# Shaping a minibinder against an HTH LytTR-type domain

How can a helical binder cover nonpolar side chains that lie among charged and polar ones? Shielding a greasy surface from water is generally favorable, but any polar group buried along with it needs a new partner. This site on an HTH LytTR-type domain-containing protein poses that problem, with leucines and a methionine close to histidines, asparagines and charges of both signs.

The target sequence is: QQAPLVTEPAFAYFKTDKRLEQVLFADIEYVEALGDYLRIFLPDRNIVTHLTVKKLLEILPNGLFVRVHRSHIVQLRHIRSMEGNMLRLSSGKELLIGPNYRDEVRNLMKQRLANP

The starting minibinder, 79 residues long, is: SLREEVEAQIARIERFMASPAFEAAVRRAAERGEDPEELIRAFHDAVRGARLFAARGELRFVHDYLSDFIEKYVDRNEQ

The predicted pose of the binder on its target:
């Protein structure tokens, strides 16, 4: 009897004030912490859910998201540029890399440099 | 106000940058084999970024960012 293959989920459901929202992880540009809530930014909307940064990081696929600030998580493929400590995202959103996150973000960017 | 707090944080960072404690921190970084120009650049980037984001009205973000920056780089070197 063959066991089914275990794959990482491509989405999750998040509770909002009106409904459950299906969110494909590939669609997440960045996440902002607001007190006890997270705001998840998607291509044409955002959703607000009662969830911690820690719990969200446990749900997200490993290796695709990075915490860039104590209140912000970004999907790596949406980081369009980095200048000094400033990131520019696909939407044009700009963020400053928190001092405690600088080494991790820079190391991840270095791993993907085409011209070392 | 939050803007006044952010302005005070920036002023504190700039005073530290002009101090002998900052010169010593740069020297210690070089003695550890780190790039002292990178530390200097990190401070200039922090002030420039904080001013840009504060001018855009992102004061909570800037305040939290600068609080963490001061704790990591200023408080530890003013001992």
């Amino acid at each position: 009897q063959q066991a089914p293959l275990v794959t990482e989920p491509a989405f999750a459901y998040f509770k909002t004030d009106k409904r459950l929202e299906q969110v494909l992880f590939a669609d997440i540009e960045y996440v902002e912490a607001l007190g006890d809530y997270l705001r998840i930014f998607l291509p044409d909307r955002n959703i607000v859910t009662h969830l911690t940064v820690k719990k969200l990081l446990e749900i997200l696929p490993n290796g695709l998201f990075v915490r860039v600030h104590r209140s912000h998580i970004v999907q790596l493929r949406h980081i369009r540029s980095m200048e000094g400590n400033m990131l520019r995202l696909s939407s044009g959103k700009e963020l400053l890399i928190g001092p405690n996150y600088r080494d991790e973000v820079r190391n991840l960017m270095k791993q993907r440099l085409a011209n070392p | 106000s939050l803007r006044e707090e952010v302005e005070a944080q920036i002023a504190r960072i700039e005073r530290f940058m002009a101090s002998p404690a900052f010169e010593a921190a740069v020297r210690r970084a070089a003695e550890r084999g780190e790039d002292p120009e990178e530390l200097i650049r990190a401070f200039h980037d922090a002030v420039r970024g904080a001013r840009l984001f504060a001018a855009r009205g992102e004061l909570r973000f800037v305040h939290d960012y600068l609080s963490d920056f001061i704790e990591k780089y200023v408080d530890r070197n003013e001992q």

All structures and binding effects here are predicted by computation, and none is measured. The binder meets the target mainly through helices 3 and 4. Each candidate makes one replacement in the running best, initially the starting design, and is compared with it.

## R56S

Arg56, on binder helix 3, forms a salt bridge with target Glu94. Replacing it with serine is predicted to diminish binding sharply. The model finds no reliable placement for this candidate, plausibly because serine has neither the charge nor the reach to pair with the glutamate.

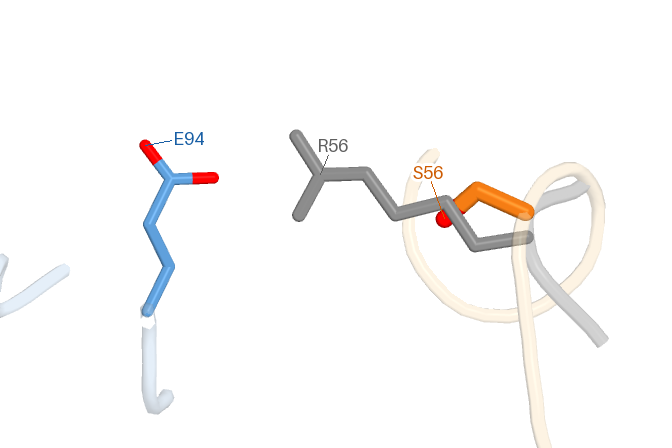
R56S is laid onto the earlier pose near target Glu94, with the old side chain gray, the new one orange and target residues blue. Throughout, dashed lines are the polar contacts of just the one model drawn; the discussion ignores those that don't recur across predictions.

## D68L

On binder helix 4, Asp68 lies against target Arg70 and Pro99 and makes a salt bridge with the arginine. With leucine here, the candidate ranks far lower and has no dependable bound structure. Leucine branches much like aspartate but is nonpolar, so losing a well-placed charge is a likely cause.

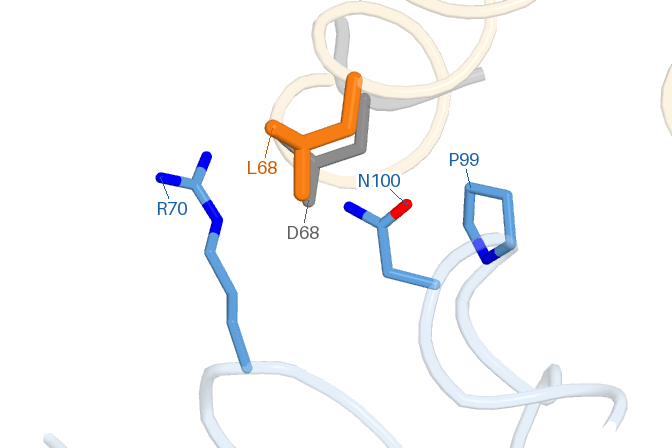
D68L is superimposed on the earlier pose beside target Arg70, Pro99 and Asn100.

## G49S

Serine replaces Gly49 of binder helix 3, which only grazes target Leu96. The replacement is predicted to boost binding, and it enters the running best.

Ser49 hydrogen-bonds to target Asn85 and rests against Leu96, suggesting that a small polar side chain fills unused space. Elsewhere, binder Phe61 gains a backbone hydrogen bond to target His69, and binder Tyr65 meets target Ile97. Binder Asp68 loses its packing against target Arg70 but keeps the salt bridge.

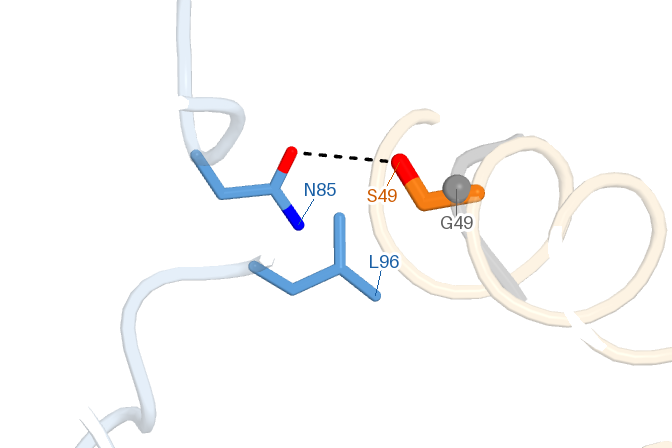
G49S is shown with target Asn85 and Leu96.

## D64E

Binder Asp64, on helix 4, engages target Arg70 through packing, a salt bridge and a backbone hydrogen bond. Lengthening it to glutamate leaves the ranking about the same, so aspartate stays.

Glu64 contacts target His69 and Arg70 and hydrogen-bonds to Ser71, while binder Arg60 gains a salt bridge with target Glu32. These gains may simply offset the loss of position 64's polar links to Arg70 and of binder Phe61's backbone hydrogen bond.

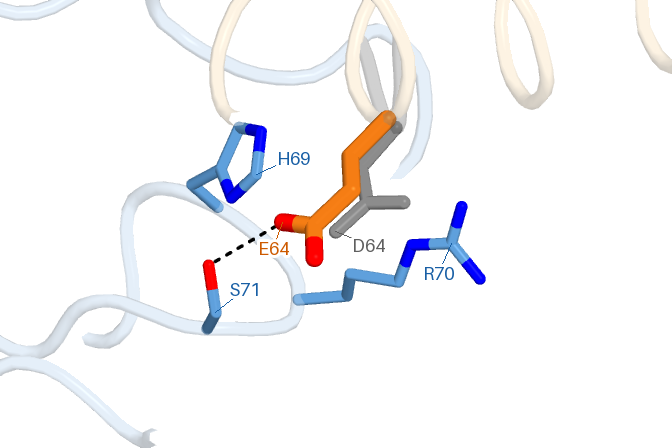
D64E appears beside target His69, Arg70 and Ser71.

## D68Q

Glutamine takes the place of binder Asp68, which pairs with target Arg70 and touches Pro99. By the model, this candidate is much less likely to bind.

Gln68 touches both target residues, but its neutral amide cannot form a salt bridge. The backbone hydrogen bonds of binder Phe61 and Asp64 also disappear, as does binder Tyr65's contact with target Ile97. Aspartate may therefore help seat this whole stretch of helix.

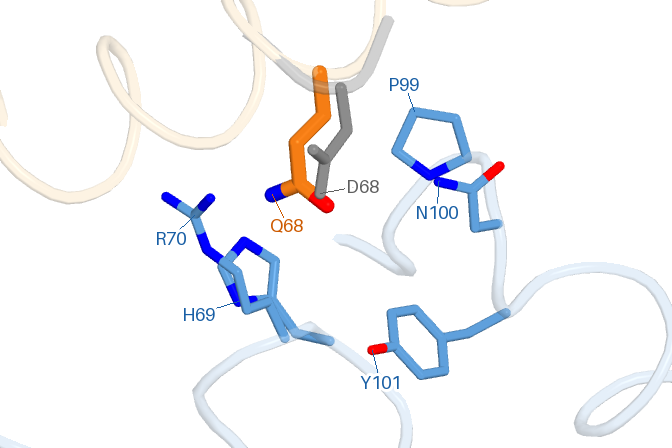
D68Q is drawn among target His69, Arg70, Pro99, Asn100 and Tyr101.

## F53Q

Phe53, on binder helix 3, lies across the target strand at Glu94, Leu95 and Leu96. A glutamine replacement ranks far lower, and the model cannot settle on a complex. A flexible, polar amide is probably a poor cover for the surface under the aromatic ring.

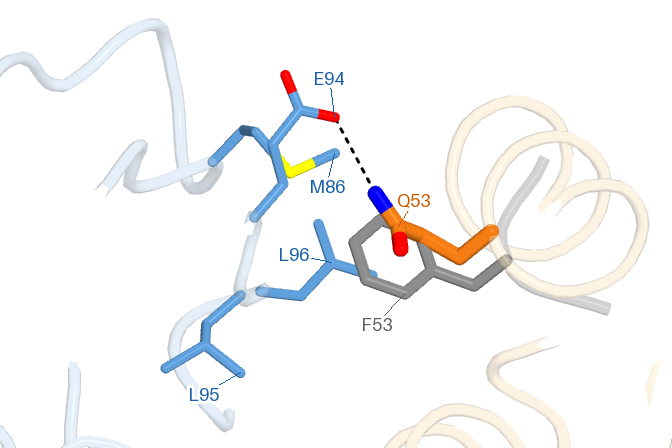
F53Q is shown with target Met86, Glu94, Leu95 and Leu96.

## F53G

Glycine removes the side chain of binder Phe53, the ring that covers target Glu94, Leu95 and Leu96. This is predicted to diminish binding greatly, and no trustworthy arrangement emerges. The likely costs are a gap in the interface and a less stable helix, since glycine gives the backbone more freedom.

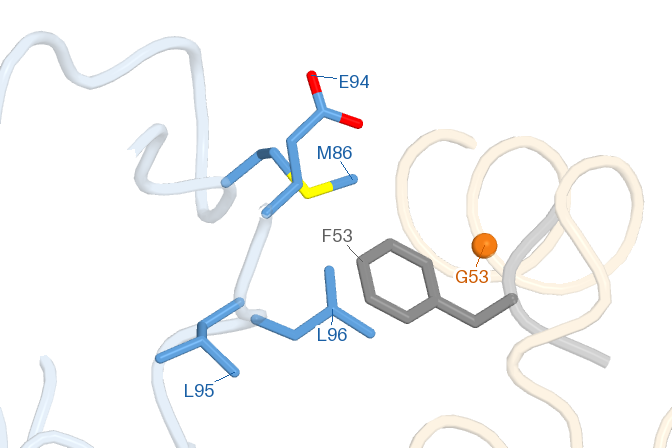
F53G faces target Met86, Glu94, Leu95 and Leu96.

## S67I

Ser67 of binder helix 4 makes only glancing contact with target Arg70. With isoleucine there, predicted binding is essentially unchanged, and serine is kept.

Ile67 is just as marginal to the interface, which may explain the tolerance. Binder Asp64 loses its salt bridge and backbone hydrogen bond to Arg70 without evident cost, so a lost contact need not mean a lower rank.

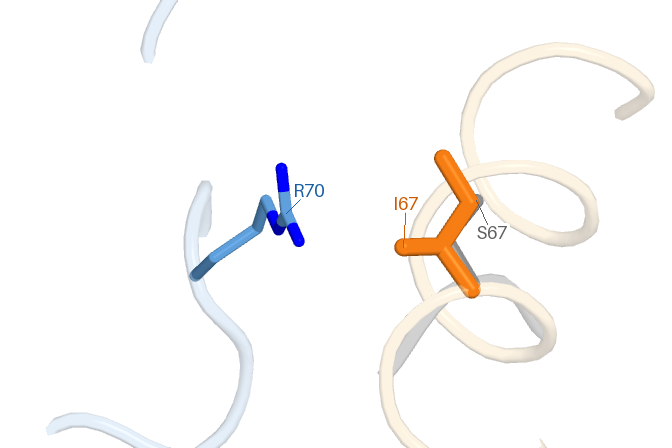
S67I is drawn next to target Arg70.

## A46R

Ala46, on binder helix 3, just brushes target Asn85 and is replaced by arginine. The model judges the candidate far less likely to bind and gives it no convincing position on the target. Arginine may be too bulky for the space, although there are no reliable contacts to confirm this.

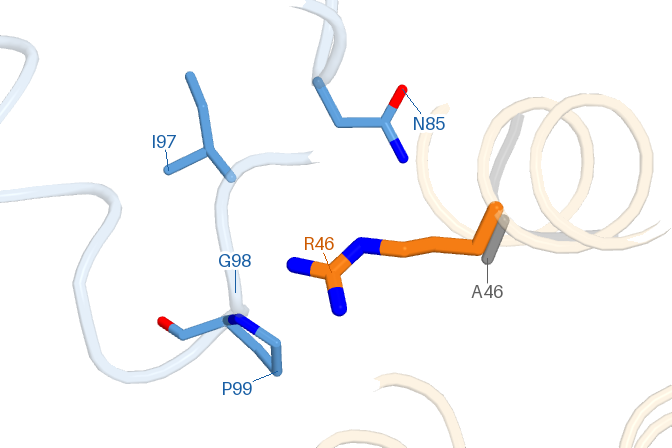
A46R is overlaid on the earlier pose with target Asn85, Ile97, Gly98 and Pro99.

## L52R

Arginine replaces Leu52, a residue of binder helix 3 that scarcely reaches target Met86. The candidate ranks about level with the running best and is not carried forward.

Arg52 lies against Met86 and forms a salt bridge with target Glu94. Binder Arg56 already pairs with that glutamate, so a second partner may add little.

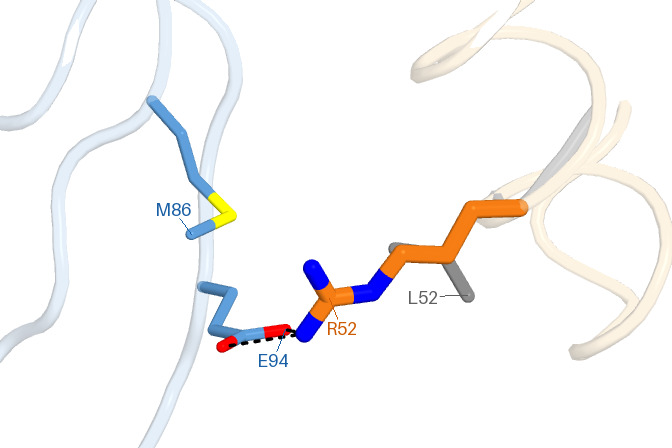
L52R appears with target Met86 and Glu94.

## D68F

Binder Asp68, salt-bridged to target Arg70 and resting on Pro99, becomes phenylalanine. The ranking falls steeply, and the bound geometry is uncertain. Aromatic rings often stack well on proline, but here any such benefit seems unable to make up for the added bulk and the missing carboxylate.

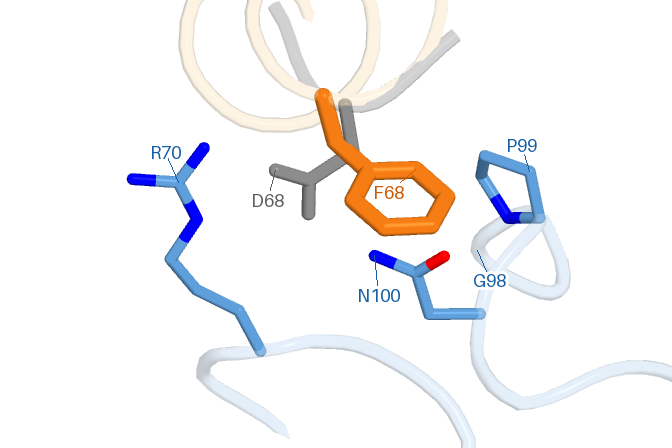
D68F is placed on the earlier pose near target Arg70, Gly98, Pro99 and Asn100.

## K72H

Lys72, on binder helix 4, touches target Pro99 and hydrogen-bonds to its backbone. The histidine candidate ranks higher and becomes the running best, which now carries G49S and K72H.

Binder His72 stays against Pro99 and hydrogen-bonds to target Asn100 instead. Its compact ring may suit this loop because it offers both a flat face and a polar edge, with less flexibility to lose than a long side chain.

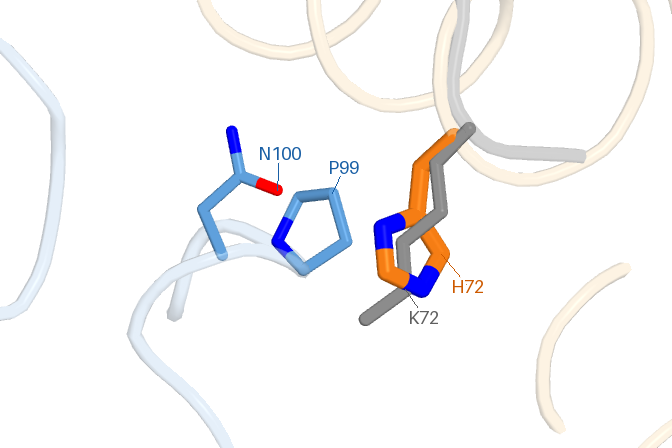
K72H is shown beside target Pro99 and Asn100.

## Y65I

Tyr65 of binder helix 4 spans target Leu96, Ile97, Gly98 and Pro99 and hydrogen-bonds to Asn85. Isoleucine in its place is predicted to diminish binding severely.

Ile65 reaches only target His69 and Leu96, and binder Phe61 and Asp64 lose their backbone hydrogen bonds. Being hydrophobic is apparently not enough: tyrosine's length, broad ring and hydroxyl let it cover the loop while also satisfying a polar partner.

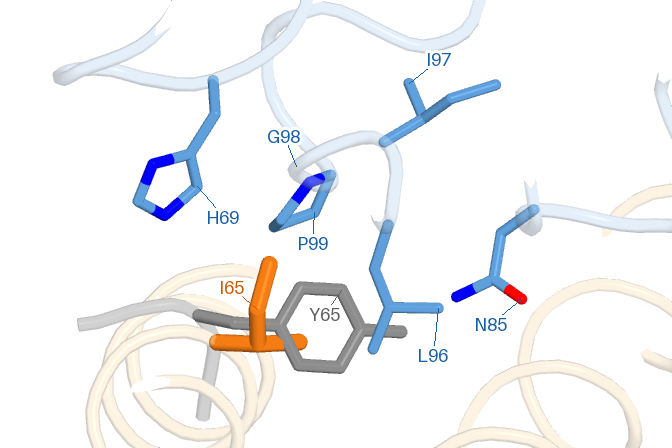
Y65I is drawn with target His69, Asn85 and Leu96 through Pro99.

## F53N

Asparagine replaces binder Phe53 over target Glu94, Leu95 and Leu96. Binding becomes much less likely, by the model, which yields no credible complex. Together with the glutamine and glycine candidates, this suggests that the strand needs a large nonpolar cover. Whether that cover must be aromatic is untested.

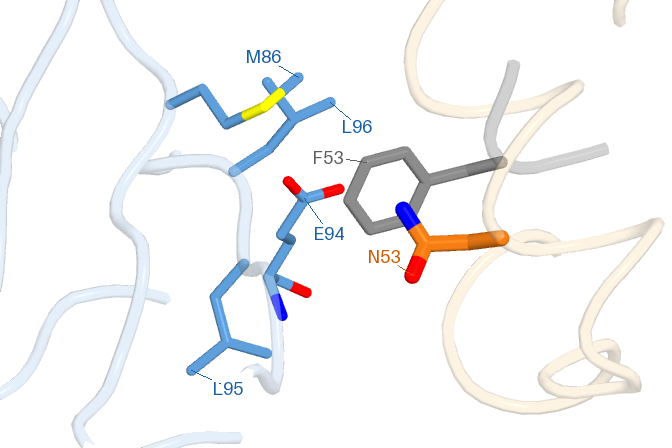
F53N appears opposite target Met86, Glu94, Leu95 and Leu96.

## D68S

This candidate puts serine at binder position 68, where aspartate bridges to target Arg70 and contacts Pro99. It ranks far below the running best.

Ser68 retains the proline contact, but the salt bridge is gone, along with the backbone hydrogen bonds of binder Phe61 and Asp64. A small polar group seems no substitute for a suitably positioned negative charge.

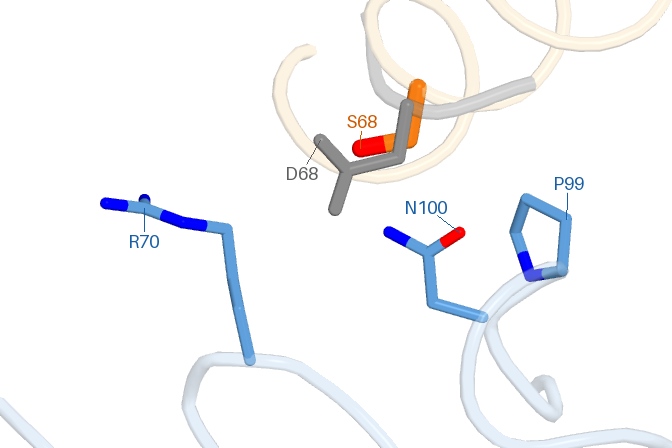
D68S is shown near target Arg70, Pro99 and Asn100.

## D68E

Glutamate adds one methylene to binder Asp68, the partner of target Arg70 and Pro99. The replacement is predicted to diminish binding by a wide margin.

Glu68 still touches Pro99, but it hydrogen-bonds to target Asn100 and makes no salt bridge with Arg70. Binder Phe61 loses its backbone hydrogen bond, and binder Tyr65 leaves target Ile97. Since the charge is preserved, the position appears to depend on aspartate's particular reach as well.

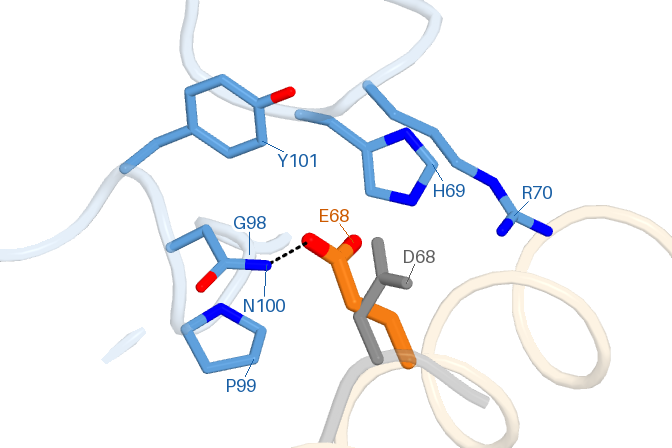
D68E is drawn among target His69, Arg70 and Gly98 through Tyr101.

## H72R

Binder His72, which rests on target Pro99 and hydrogen-bonds to Asn100, becomes arginine. The candidate ranks lower, so histidine remains.

Arg72 makes the same kinds of contact with the same residues, so contacts do not explain the drop. One possibility, which also fits lysine, is that a long, positively charged chain suits this spot less than a compact, mostly neutral ring.

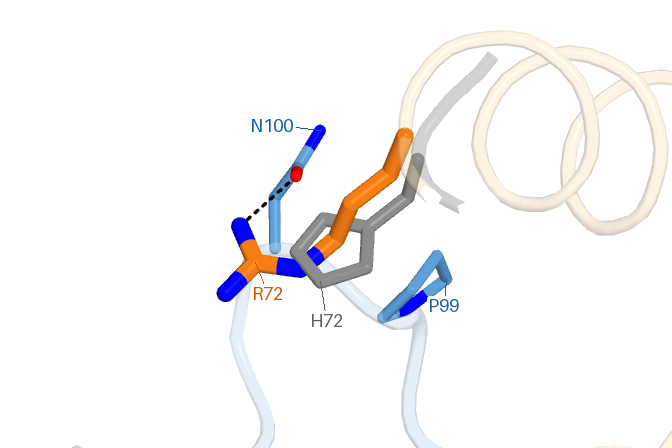
H72R appears alongside target Pro99 and Asn100.

## F61H

Phe61, on binder helix 4, nestles among target His69, His72, Leu95 and Leu96 and has a backbone hydrogen bond to His69. With histidine here, the candidate is more likely to bind, by the model, and takes over as the running best.

His61 keeps these interactions except the one with target His72, and adds hydrogen bonds to target His69 and the backbone of Leu96. The imidazole probably preserves ring packing while satisfying polar groups that phenylalanine cannot. Binder Ser49 also shifts its packing from target Leu96 to Met86.

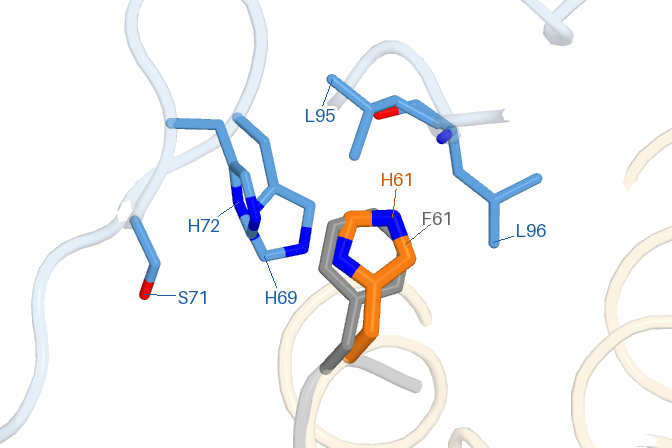
F61H is shown with target His69, Ser71, His72, Leu95 and Leu96.

## G49S, K72H and F61H together

The overall best design carries these three replacements. It ranks far higher than the start, and its interface is predicted with confidence.

Its sequence is: SLREEVEAQIARIERFMASPAFEAAVRRAAERGEDPEELIRAFHDAVRSARLFAARGELRHVHDYLSDFIEHYVDRNEQ

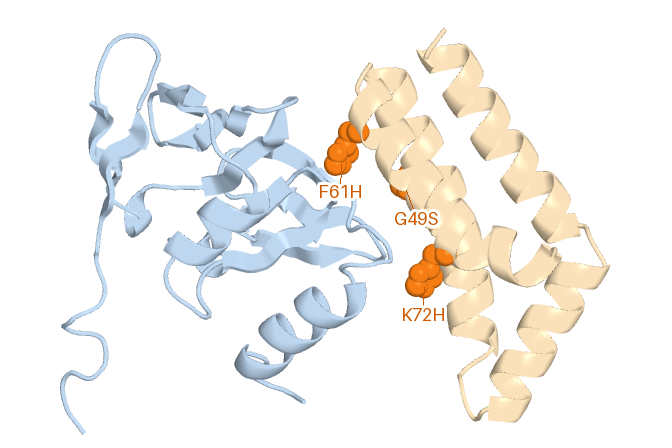
The whole final complex shows the target in pale blue and the binder in pale orange, with side chains that differ from the start as orange spheres.

## What this target wants from a binder

The predictions favor an interface built on binder Phe53, Tyr65 and Asp68. Position 53 calls for a large nonpolar face over target Met86 and Glu94 through Leu96. Position 65 suits a ring that spans target Leu96 through Pro99, with a hydroxyl for Asn85. Position 68 favors a short acidic side chain paired with target Arg70. Binder Arg56 also appears important as the partner of target Glu94. Further salt bridges, not tested by replacement, join binder Glu38 to target Arg102 and Arg106, and binder Glu58 to target Lys93.

Around these, the model prefers compact side chains that both pack and hydrogen-bond: serine at binder position 49 and histidine at 61 and 72. The replacements tried at 52, 64 and 67 make little difference. The predictions argue against removing the rings at 53 or 65, shortening Arg56 to serine, placing arginine at 46 or 72, and replacing Asp68, even with glutamate.